# Antibody replacements against a helix-turn-helix domain protein

The target is a helix-turn-helix domain protein from Bacillota.

Target sequence: MEDEKFVELCKLSKAGNKDALNKLILIFKPLLYQNSMIDGVFDEDLYQELNIKLIDCIKKFDFNCKDEILSCLDIKNEEK

Starting antibody Fv, with heavy and light chains each numbered sequentially: VH: EVKLVESGGGLVKPGGSLKLSCAASGFDDILTLISWIRQTPEKRLEWVATINDALSYKYYPDSVKGRFTISKDNARNTLYLQMSSLRSGDTALYYCTRFDLERHYIDVWGQGTTVTVSS VL: DVLMTQTPLSLPVSLGDQASISCRSSQSLLSPGGINEVEWYLQKPGQSPKLLIYKASIRASGVPDRFSGSGSGTDFTLKISRVEAEDLGVYYCFQGLHVRFTFGSGTKLEIK

Predicted structure:
């Protein structure tokens, strides 16, 4: 299961490991890009705002599970 | 080394269902997307499904949404594409592919499995 | 969705000719980091596609220097300085900057 690798990245990132934080950002990037589309056109300012919020959400939770981070981002989510 | 091998293609009638498999070896990194990309008889390449397993997120174009489902069985290290309500326009060679999120390109293509939807 | 318009659809050449293939996108493919996220793939007969060029202009490992990519924003070009028999096949441009992946329609490079 990939959850253990995800949690390890979160723990390393909270400990100040910049490479782990960058990897988390890469994992979320497709989702953040999708949620930065306004009328089918990419909005770079919205994308940057979502990245800042992602970083804050990663730092906010002690357990750092993906569902807590996703809820913190408060973005529209395609289930499945 | 990552290797992707597709199977499960065949001939099916319109309205039918088919489940494709993609056997993965060397799957040890969560910085990837796995996608099904199909090649039509006209040689067009069309994306049809993506899974981001790290986030448990799935993505589909409108043309297949509600008809196709991508999934992963971690115990068997295998991805699936469940296809239903098949149409003649779904006839294609279906590739399983890996997109590297760090390098930002498709770094692995399988050999493909053929799906033919015909009366 | 990002439309990738590729021209020409067929490019007949003699061996040794220069070839040029155009790809235009309906939206800018310049990432926030200042990188043009466009790839070119070559599909030789009977094979799966293989990466040729990424980031608009960087050759993948093992790709001869007769291949060059250029362009920015919405306009991209692939050039082959001297076509060899091994270069024949279908060339596709691709964007993966947006998760809804899109390809150009393909350019078949073939002998006159």
């Amino acid at each position: 299961m990939e959850d253990e690798k995800f949690v390890e990245l979160c723990k390393l990132s909270k400990a100040g490991n910049k490479d782990a934080l960058n990897k988390l950002i890469l994992i979320f990037k497709p989702l953040l890009y999708q949620n930065s589309m306004i009328d089918g056109v990419f909005d770079e300012d919205l994308y940057q705002e979502l990245n800042i919020k992602l970083i804050d959400c990663i730092k906010k939770f002690d357990f750092n599970c993906k569902d807590e981070i996703l809820s913190c981002l408060d973005i529209k989510n395609e289930e499945k | 080394e990552v290797k992707l091998v597709e199977s499960g293609g065949g001939l099916v009638k319109p309205g039918g269902s088919l489940k494709l498999s993609c056997a993965a070896s060397g799957f040890d990194d969560i910085l990837t997307l796995i996608s099904w990309i199909r090649q039509t008889p006209e040689k067009r390449l069309e994306w049809v499904a993506t899974i981001n397993d790290a986030l448990s997120y799935k993505y589909y174009p409108d043309s297949v949404k509600g008809r196709f489902t991508i999934s992963k069985d971690n115990a068997r290290n295998t991805l699936y594409l469940q296809m239903s309500s098949l149409r003649s326009g779904d006839t294609a060679l279906y590739y399983c592919t890996r997109f590297d999120l760090e390098r930002h390109y498709i770094d692995v293509w399988g050999q493909g499995t053929t799906v033919t939807v015909s009366s | 969705d990002v439309l990738m318009t590729q021209t020409p659809l067929s490019l007949p050449v003699s061996l040794g000719d220069q070839a040029s293939i155009s790809c235009r996108s309906s939206q800018s493919l310049l990432s926030p980091g200042g990188i043009n996220e466009v790839e070119w793939y070559l599909q030789k007969p009977g094979q799966s596609p293989k990466l040729l060029i990424y980031k608009a202009s960087i050759r993948a490992s093992g790709v001869p220097d007769r291949f060059s990519g250029s362009g920015s924003g919405t306009d991209f070009t692939l050039k082959i300085s001297r076509v060899e028999a091994e270069d024949l096949g279908v060339y596709y441009c691709f964007q993966g900057l947006h998760v809804r992946f899109t390809f150009g329609s393909g350019t078949k490079l073939e002998i006159k």

All structures and binding effects described here are computed, not measured.

## Trial 1: heavy Asp53Pro and Ser56Thr

With heavy Asp53Pro and Ser56Thr, the antibody is predicted to bind about as well as the parent sequence, the best design so far. Both positions lie in CDR-H2. Proline removes a negative charge near target Glu2 but only grazes target Lys66, while threonine, like serine, brushes target Lys80. Relieving the repulsion brings no evident net gain, and neither replacement is kept.

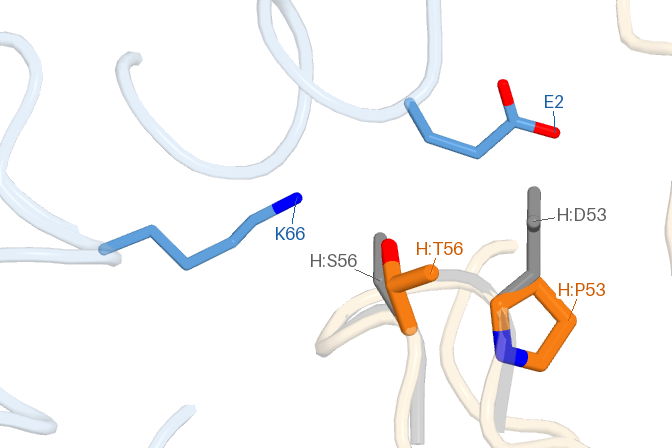
Heavy Asp53Pro and Ser56Thr near target Glu2 and Lys66, with old side chains in gray, new ones in orange and target residues in blue. The close-ups each come from a single predicted structure, whose polar contacts are dashed; some don't hold up in repeat predictions, and the text doesn't count them.

## Trial 2: light Gly33Glu

Light Gly33Glu is predicted to stabilize the complex. This CDR-L1 glycine has no lasting contact with the target, whereas glutamate forms a salt bridge with target Lys29. The gain probably comes from adding a complementary charge without giving up a contact. Light Glu33 joins the parent sequence.

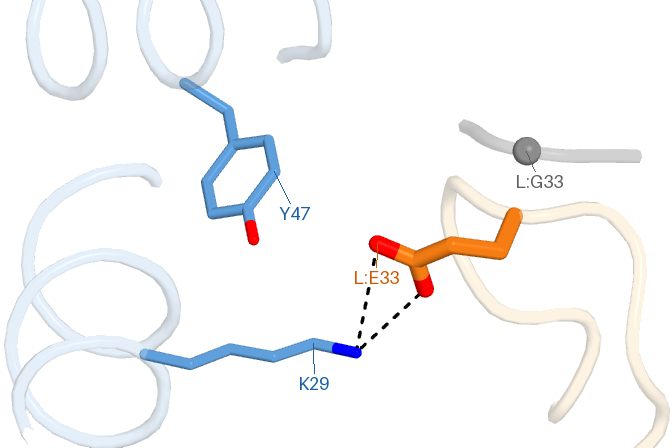
Light Gly33Glu with target Lys29 and Tyr47.

## Trial 3: heavy Leu55Tyr

Heavy Leu55Tyr is predicted to bind worse. In CDR-H2, leucine rests against a hydrophobic patch of target Phe6, Ile27 and Phe28. Tyrosine reaches target Leu31 and Leu70 and hydrogen bonds to the backbone of target Ile27, but loses Phe6. The branched leucine seems to fit this patch more closely than a long, flat ring, and it stays.

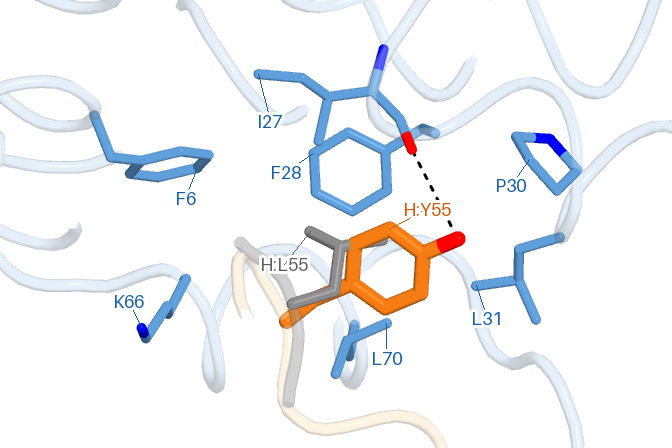
Heavy Leu55Tyr among target Phe6, Ile27, Phe28, Leu31 and Leu70.

## Trial 4: heavy Tyr57His and light Leu97Asn

Together, heavy Tyr57His and light Leu97Asn leave predicted binding about the same. Histidine in CDR-H2 preserves tyrosine's contacts with target Leu31, Leu70 and Asn77. Asparagine in CDR-L3 lies against target Tyr33, as leucine does. Both sites appear to tolerate these more polar residues, but neither replacement is carried forward.

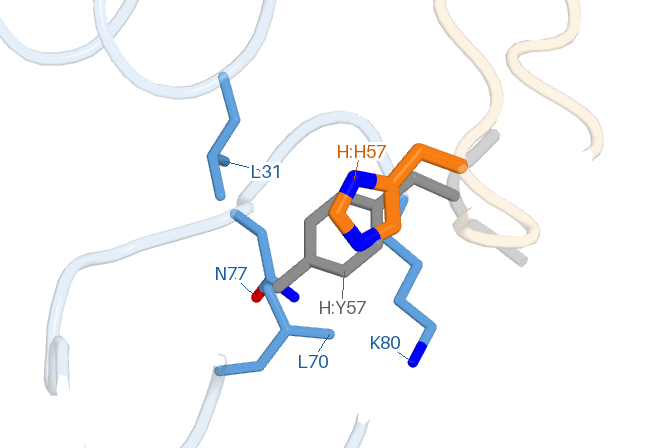
Heavy Tyr57His with target Leu31, Leu70, Asn77 and Lys80.

## Trial 5: heavy Leu31Phe and light Gln27Ser

The combination of heavy Leu31Phe and light Gln27Ser is predicted to destabilize the complex. Phenylalanine in CDR-H1 retains leucine's contacts with target Lys23 and Ile27 and adds target Leu9. Serine in CDR-L1 loses glutamine's faint contact with target Gly40. Either crowding by the ring or the shorter reach of serine could be responsible, and both are dropped.

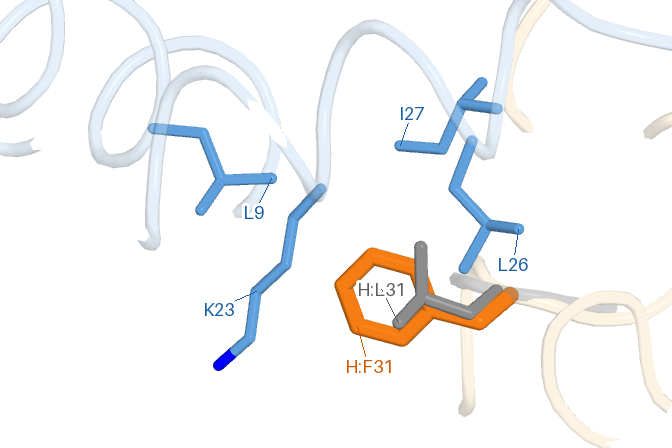
Heavy Leu31Phe with target Leu9, Lys23, Leu26 and Ile27.

## Trial 6: heavy Asp28Tyr and Leu31Glu

A design carrying heavy Asp28Tyr and Leu31Glu, both in CDR-H1, is predicted to bind worse. Tyrosine keeps the backbone hydrogen bond to target Lys5 and lies against target Glu2, removing both aspartate's repulsion with Glu2 and its salt bridge to Lys5. Glutamate still touches target Lys23 and Ile27, but a charge beside isoleucine may be costly to shield from water. The two effects cannot be separated, and the parent sequence stands.

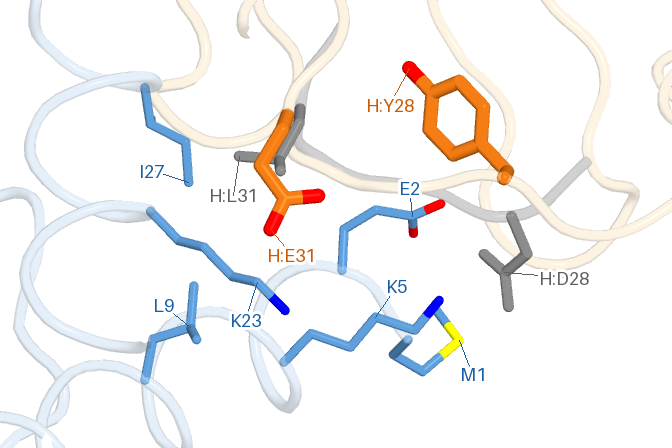
Heavy Asp28Tyr and Leu31Glu near target Glu2, Lys5, Lys23 and Ile27.

## Trial 7: heavy Ile34Leu

Heavy Ile34Leu makes no appreciable difference to predicted binding. Neither residue at this CDR-H1 position stays in contact with the target, so exchanging these hydrophobic isomers probably changes little at the interface. Isoleucine is retained.

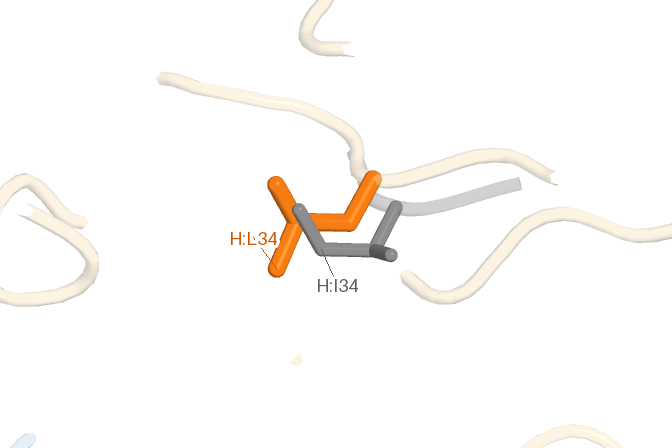
Heavy Ile34Leu, with no target residue near enough to be drawn.

## Trial 8: light Val99Ile

Light Val99Ile is predicted to be neutral. Valine in CDR-L3 sits against target Pro30, while the slightly longer isoleucine meets target Gln34 instead. One contact apparently substitutes for the other, and valine remains.

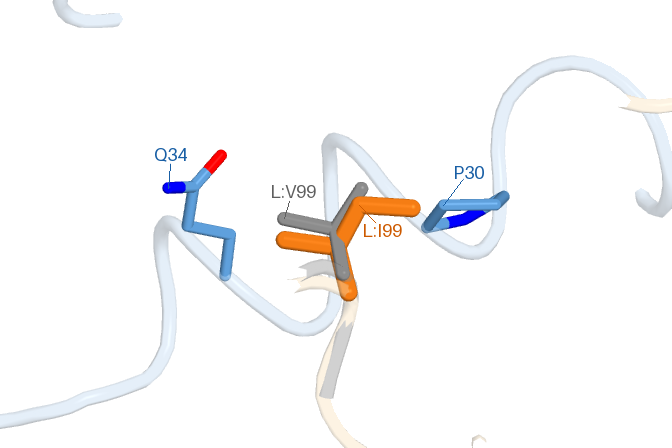
Light Val99Ile beside target Pro30 and Gln34.

## Trial 9: heavy Tyr57Gly

Heavy Tyr57Gly is predicted to destabilize the complex. Tyrosine covers target Leu31, Leu70 and Asn77, whereas glycine scarcely reaches Asn77. New contacts from heavy Tyr59 and Lys65 to target Glu79 do not compensate. Removing the side chain altogether probably leaves a gap and may loosen CDR-H2, so glycine is not adopted.

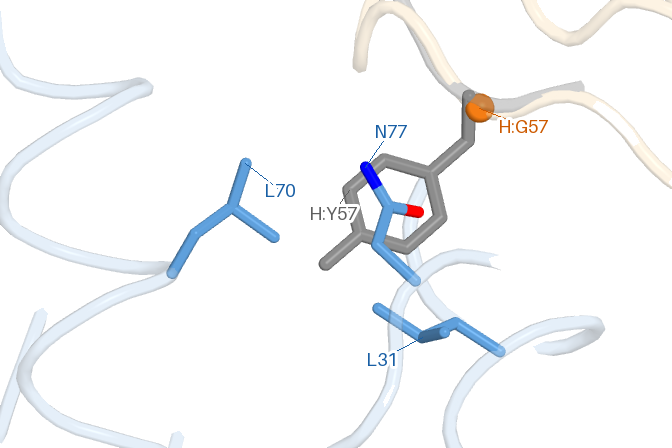
Heavy Tyr57Gly with target Leu31, Leu70 and Asn77.

## Trial 10: heavy Tyr57Gln and light His98Asn

With heavy Tyr57Gln and light His98Asn, the antibody is predicted to bind better. Glutamine gives up target Leu31 and Leu70 but, unlike glycine, remains against target Asn77. In CDR-L3, asparagine trades histidine's contacts with target Tyr33 and Met37 for a hydrogen bond to target Gln34. Elsewhere, heavy Tyr60 meets target Glu79, and light Gln27 hydrogen bonds to the backbone of target Gly40.

Amide side chains can both donate and accept hydrogen bonds, which plausibly suits these polar partners. Neither replacement is tested alone, so the credit belongs to the pair, and both enter the parent sequence.

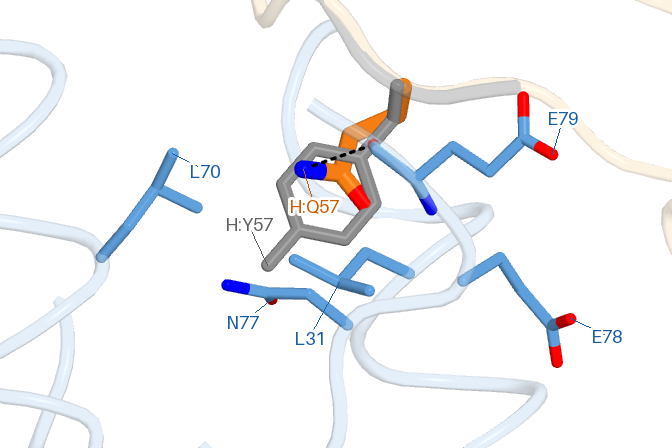
Heavy Tyr57Gln near target Leu31, Leu70, Asn77, Glu78 and Glu79.

## Trial 11: light Leu97Phe

Light Leu97Phe is predicted to bind worse. Leucine lies against target Tyr33, but phenylalanine meets target Phe42 instead, and the contact between heavy Tyr60 and target Glu79 disappears. Since the compact asparagine is tolerated in trial 4, the ring's bulk may be the difficulty. Leucine stays.

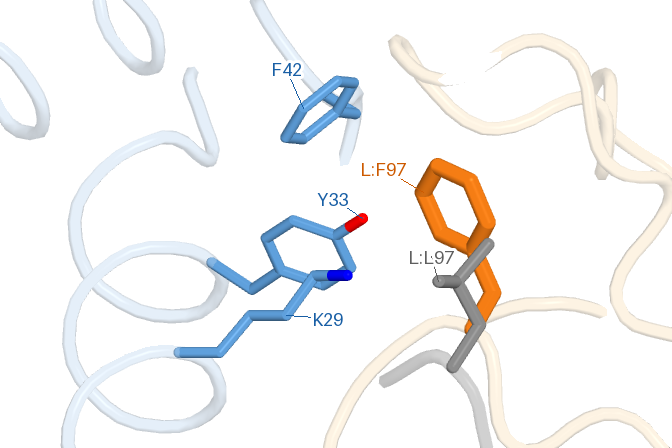
Light Leu97Phe with target Lys29, Tyr33 and Phe42.

## Trial 12: heavy Ala54Val

Predicted stability is essentially unchanged by heavy Ala54Val. Alanine in CDR-H2 touches target Ile27. Valine instead contacts target Glu2 and Phe6, with a backbone hydrogen bond to target Lys66. There seems to be room for either small residue, and alanine is kept.

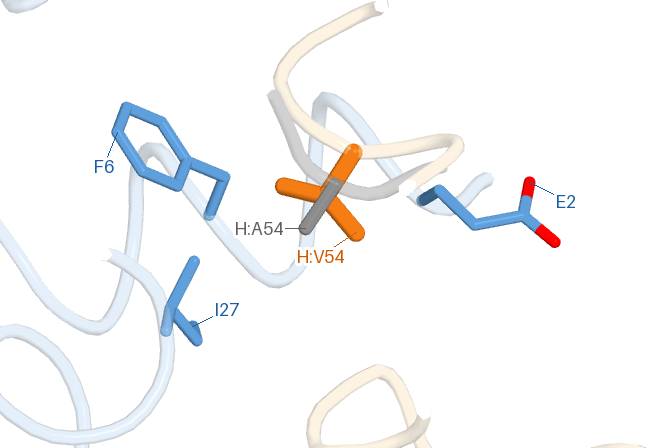
Heavy Ala54Val near target Glu2, Phe6 and Ile27.

## Trial 13: light Glu37Tyr

Light Glu37Tyr is predicted to destabilize the complex. This CDR-L1 glutamate has no persistent target contact, and tyrosine only skims target Lys29, so the direct contacts do not explain the result. Losing a negative charge near that lysine may matter, as may shifts elsewhere, including the loss of heavy Tyr60's contact with target Glu79. Glutamate is retained.

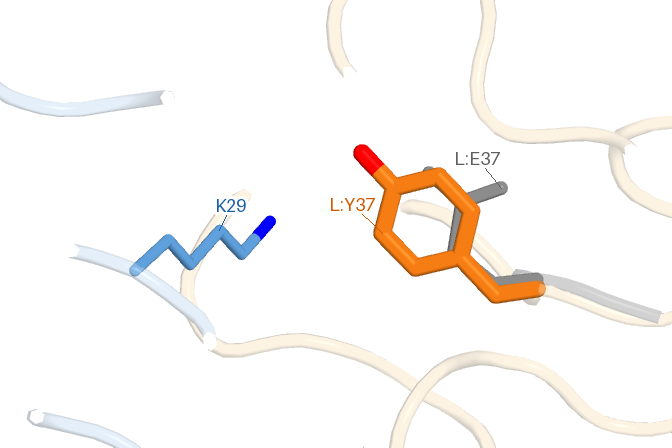
Light Glu37Tyr near target Lys29.

## Trial 14: heavy Asp28Thr

Heavy Asp28Thr is predicted to bind about equally well. Aspartate makes a salt bridge and a backbone hydrogen bond with target Lys5, while threonine only brushes that lysine and target Glu2. The salt bridge thus appears dispensable, perhaps because an acid here also lies near the negative Glu2. The parent sequence is unchanged.

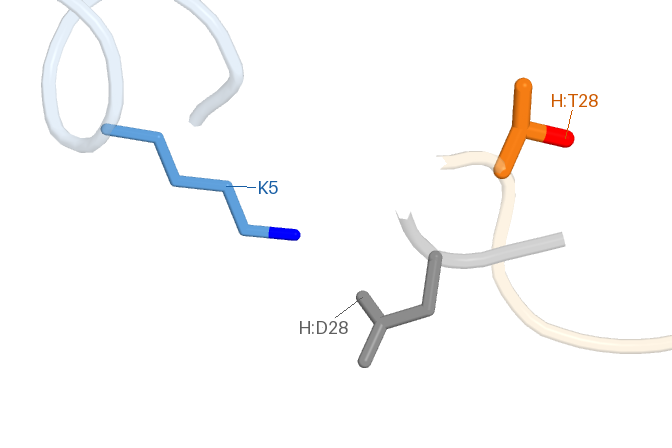
Heavy Asp28Thr beside target Lys5.

## Trial 15: light Pro32Arg

With light Pro32Arg, the antibody is predicted to bind worse. Proline in CDR-L1 nestles against target Phe42 and Tyr47. Arginine leaves these rings, touches target Gln48 and forms salt bridges with target Glu44 and Asp45, while the bridge from light Glu33 to target Lys29 is lost. The new charge pairs apparently cannot repay these losses. Proline, which may also hold the loop in shape, remains.

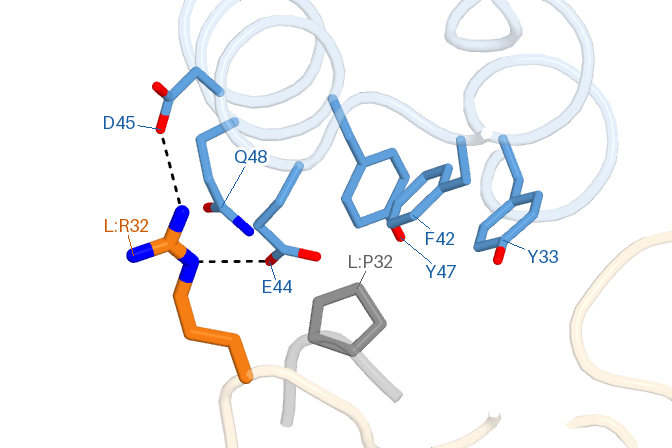
Light Pro32Arg among target Phe42, Glu44, Asp45, Tyr47 and Gln48.

## Trial 16: heavy Leu33Pro and light Leu97Phe

Combining heavy Leu33Pro with light Leu97Phe is predicted to destabilize the complex severely. Proline in CDR-H1 loses leucine's contact with target Pro30. Phenylalanine here stays against target Tyr33, and light Gln27 loses its hydrogen bond to target Gly40. The setback exceeds that of light Leu97Phe alone, suggesting an added cost from proline, through lost packing or a constrained backbone. Neither is kept.

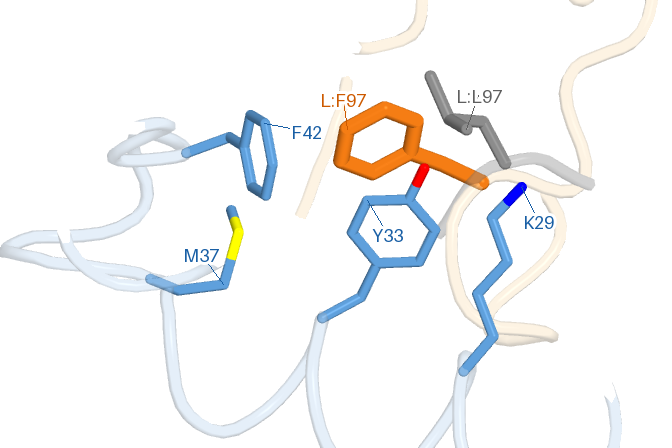
Light Leu97Phe with target Lys29, Tyr33, Met37 and Phe42.

## Trial 17: heavy Asp28Thr and light Leu97Phe

Heavy Asp28Thr paired with light Leu97Phe is predicted to bind worse. Threonine holds target Lys5 through hydrogen bonds, without aspartate's salt bridge, and phenylalanine moves from target Tyr33 to Phe42. Taken singly, threonine is neutral and phenylalanine unfavorable, so phenylalanine is the likely cause. The pair is discarded.

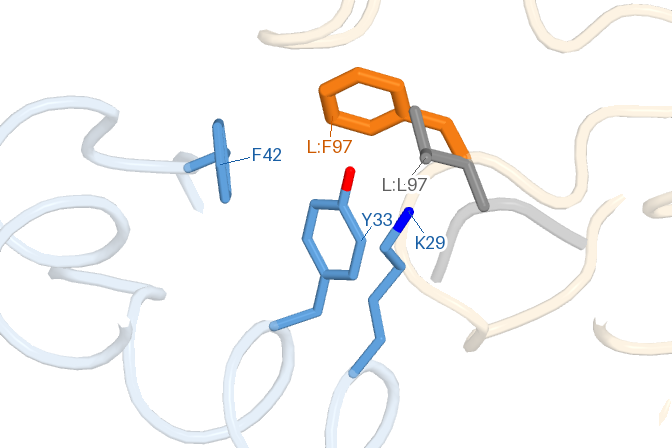
Light Leu97Phe near target Lys29, Tyr33 and Phe42.

## The final design

The best design comes from trial 10 and carries light Gly33Glu, heavy Tyr57Gln and light His98Asn. It is predicted to bind far better than the starting antibody, and its interface is modelled with confidence.

Final sequence: VH: EVKLVESGGGLVKPGGSLKLSCAASGFDDILTLISWIRQTPEKRLEWVATINDALSQKYYPDSVKGRFTISKDNARNTLYLQMSSLRSGDTALYYCTRFDLERHYIDVWGQGTTVTVSS VL: DVLMTQTPLSLPVSLGDQASISCRSSQSLLSPEGINEVEWYLQKPGQSPKLLIYKASIRASGVPDRFSGSGSGTDFTLKISRVEAEDLGVYYCFQGLNVRFTFGSGTKLEIK

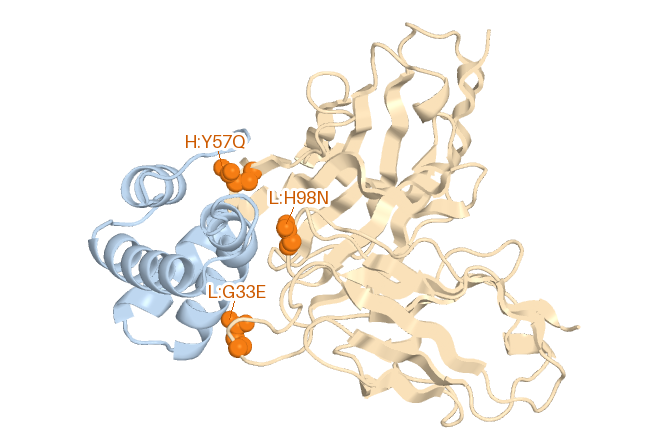
The final complex, with the target in pale blue, the antibody in pale orange and side chains that differ from the start as orange spheres.

## What this target wants from a binder

The predictions favor aliphatic side chains against the target's hydrophobic surface. Heavy Ile30, Leu31, Ala54 and Leu55 gather around target Ile27, with heavy Leu55 also covering target Phe6 and Phe28. Heavy Leu33, heavy Leu101 and light Val99 meet target Pro30. Light Pro32 rests against target Phe42 and Tyr47, and light Leu97 against target Tyr33.

Around this packing, they favor an acid at light 33 to pair with target Lys29, and retention of the acid at light 37. Amides at heavy 57 and light 98, facing target Asn77 and Gln34, are favored as a pair.

The modelled results argue against tyrosine at heavy 55 or light 37, phenylalanine at light 97, glycine at heavy 57, arginine at light 32 and probably proline at heavy 33. Phenylalanine and glutamate at heavy 31 are suspect, though each is tried only alongside another replacement. Overall, the predictions favor adding well-placed polar partners while preserving the close fit of the leucines and light Pro32.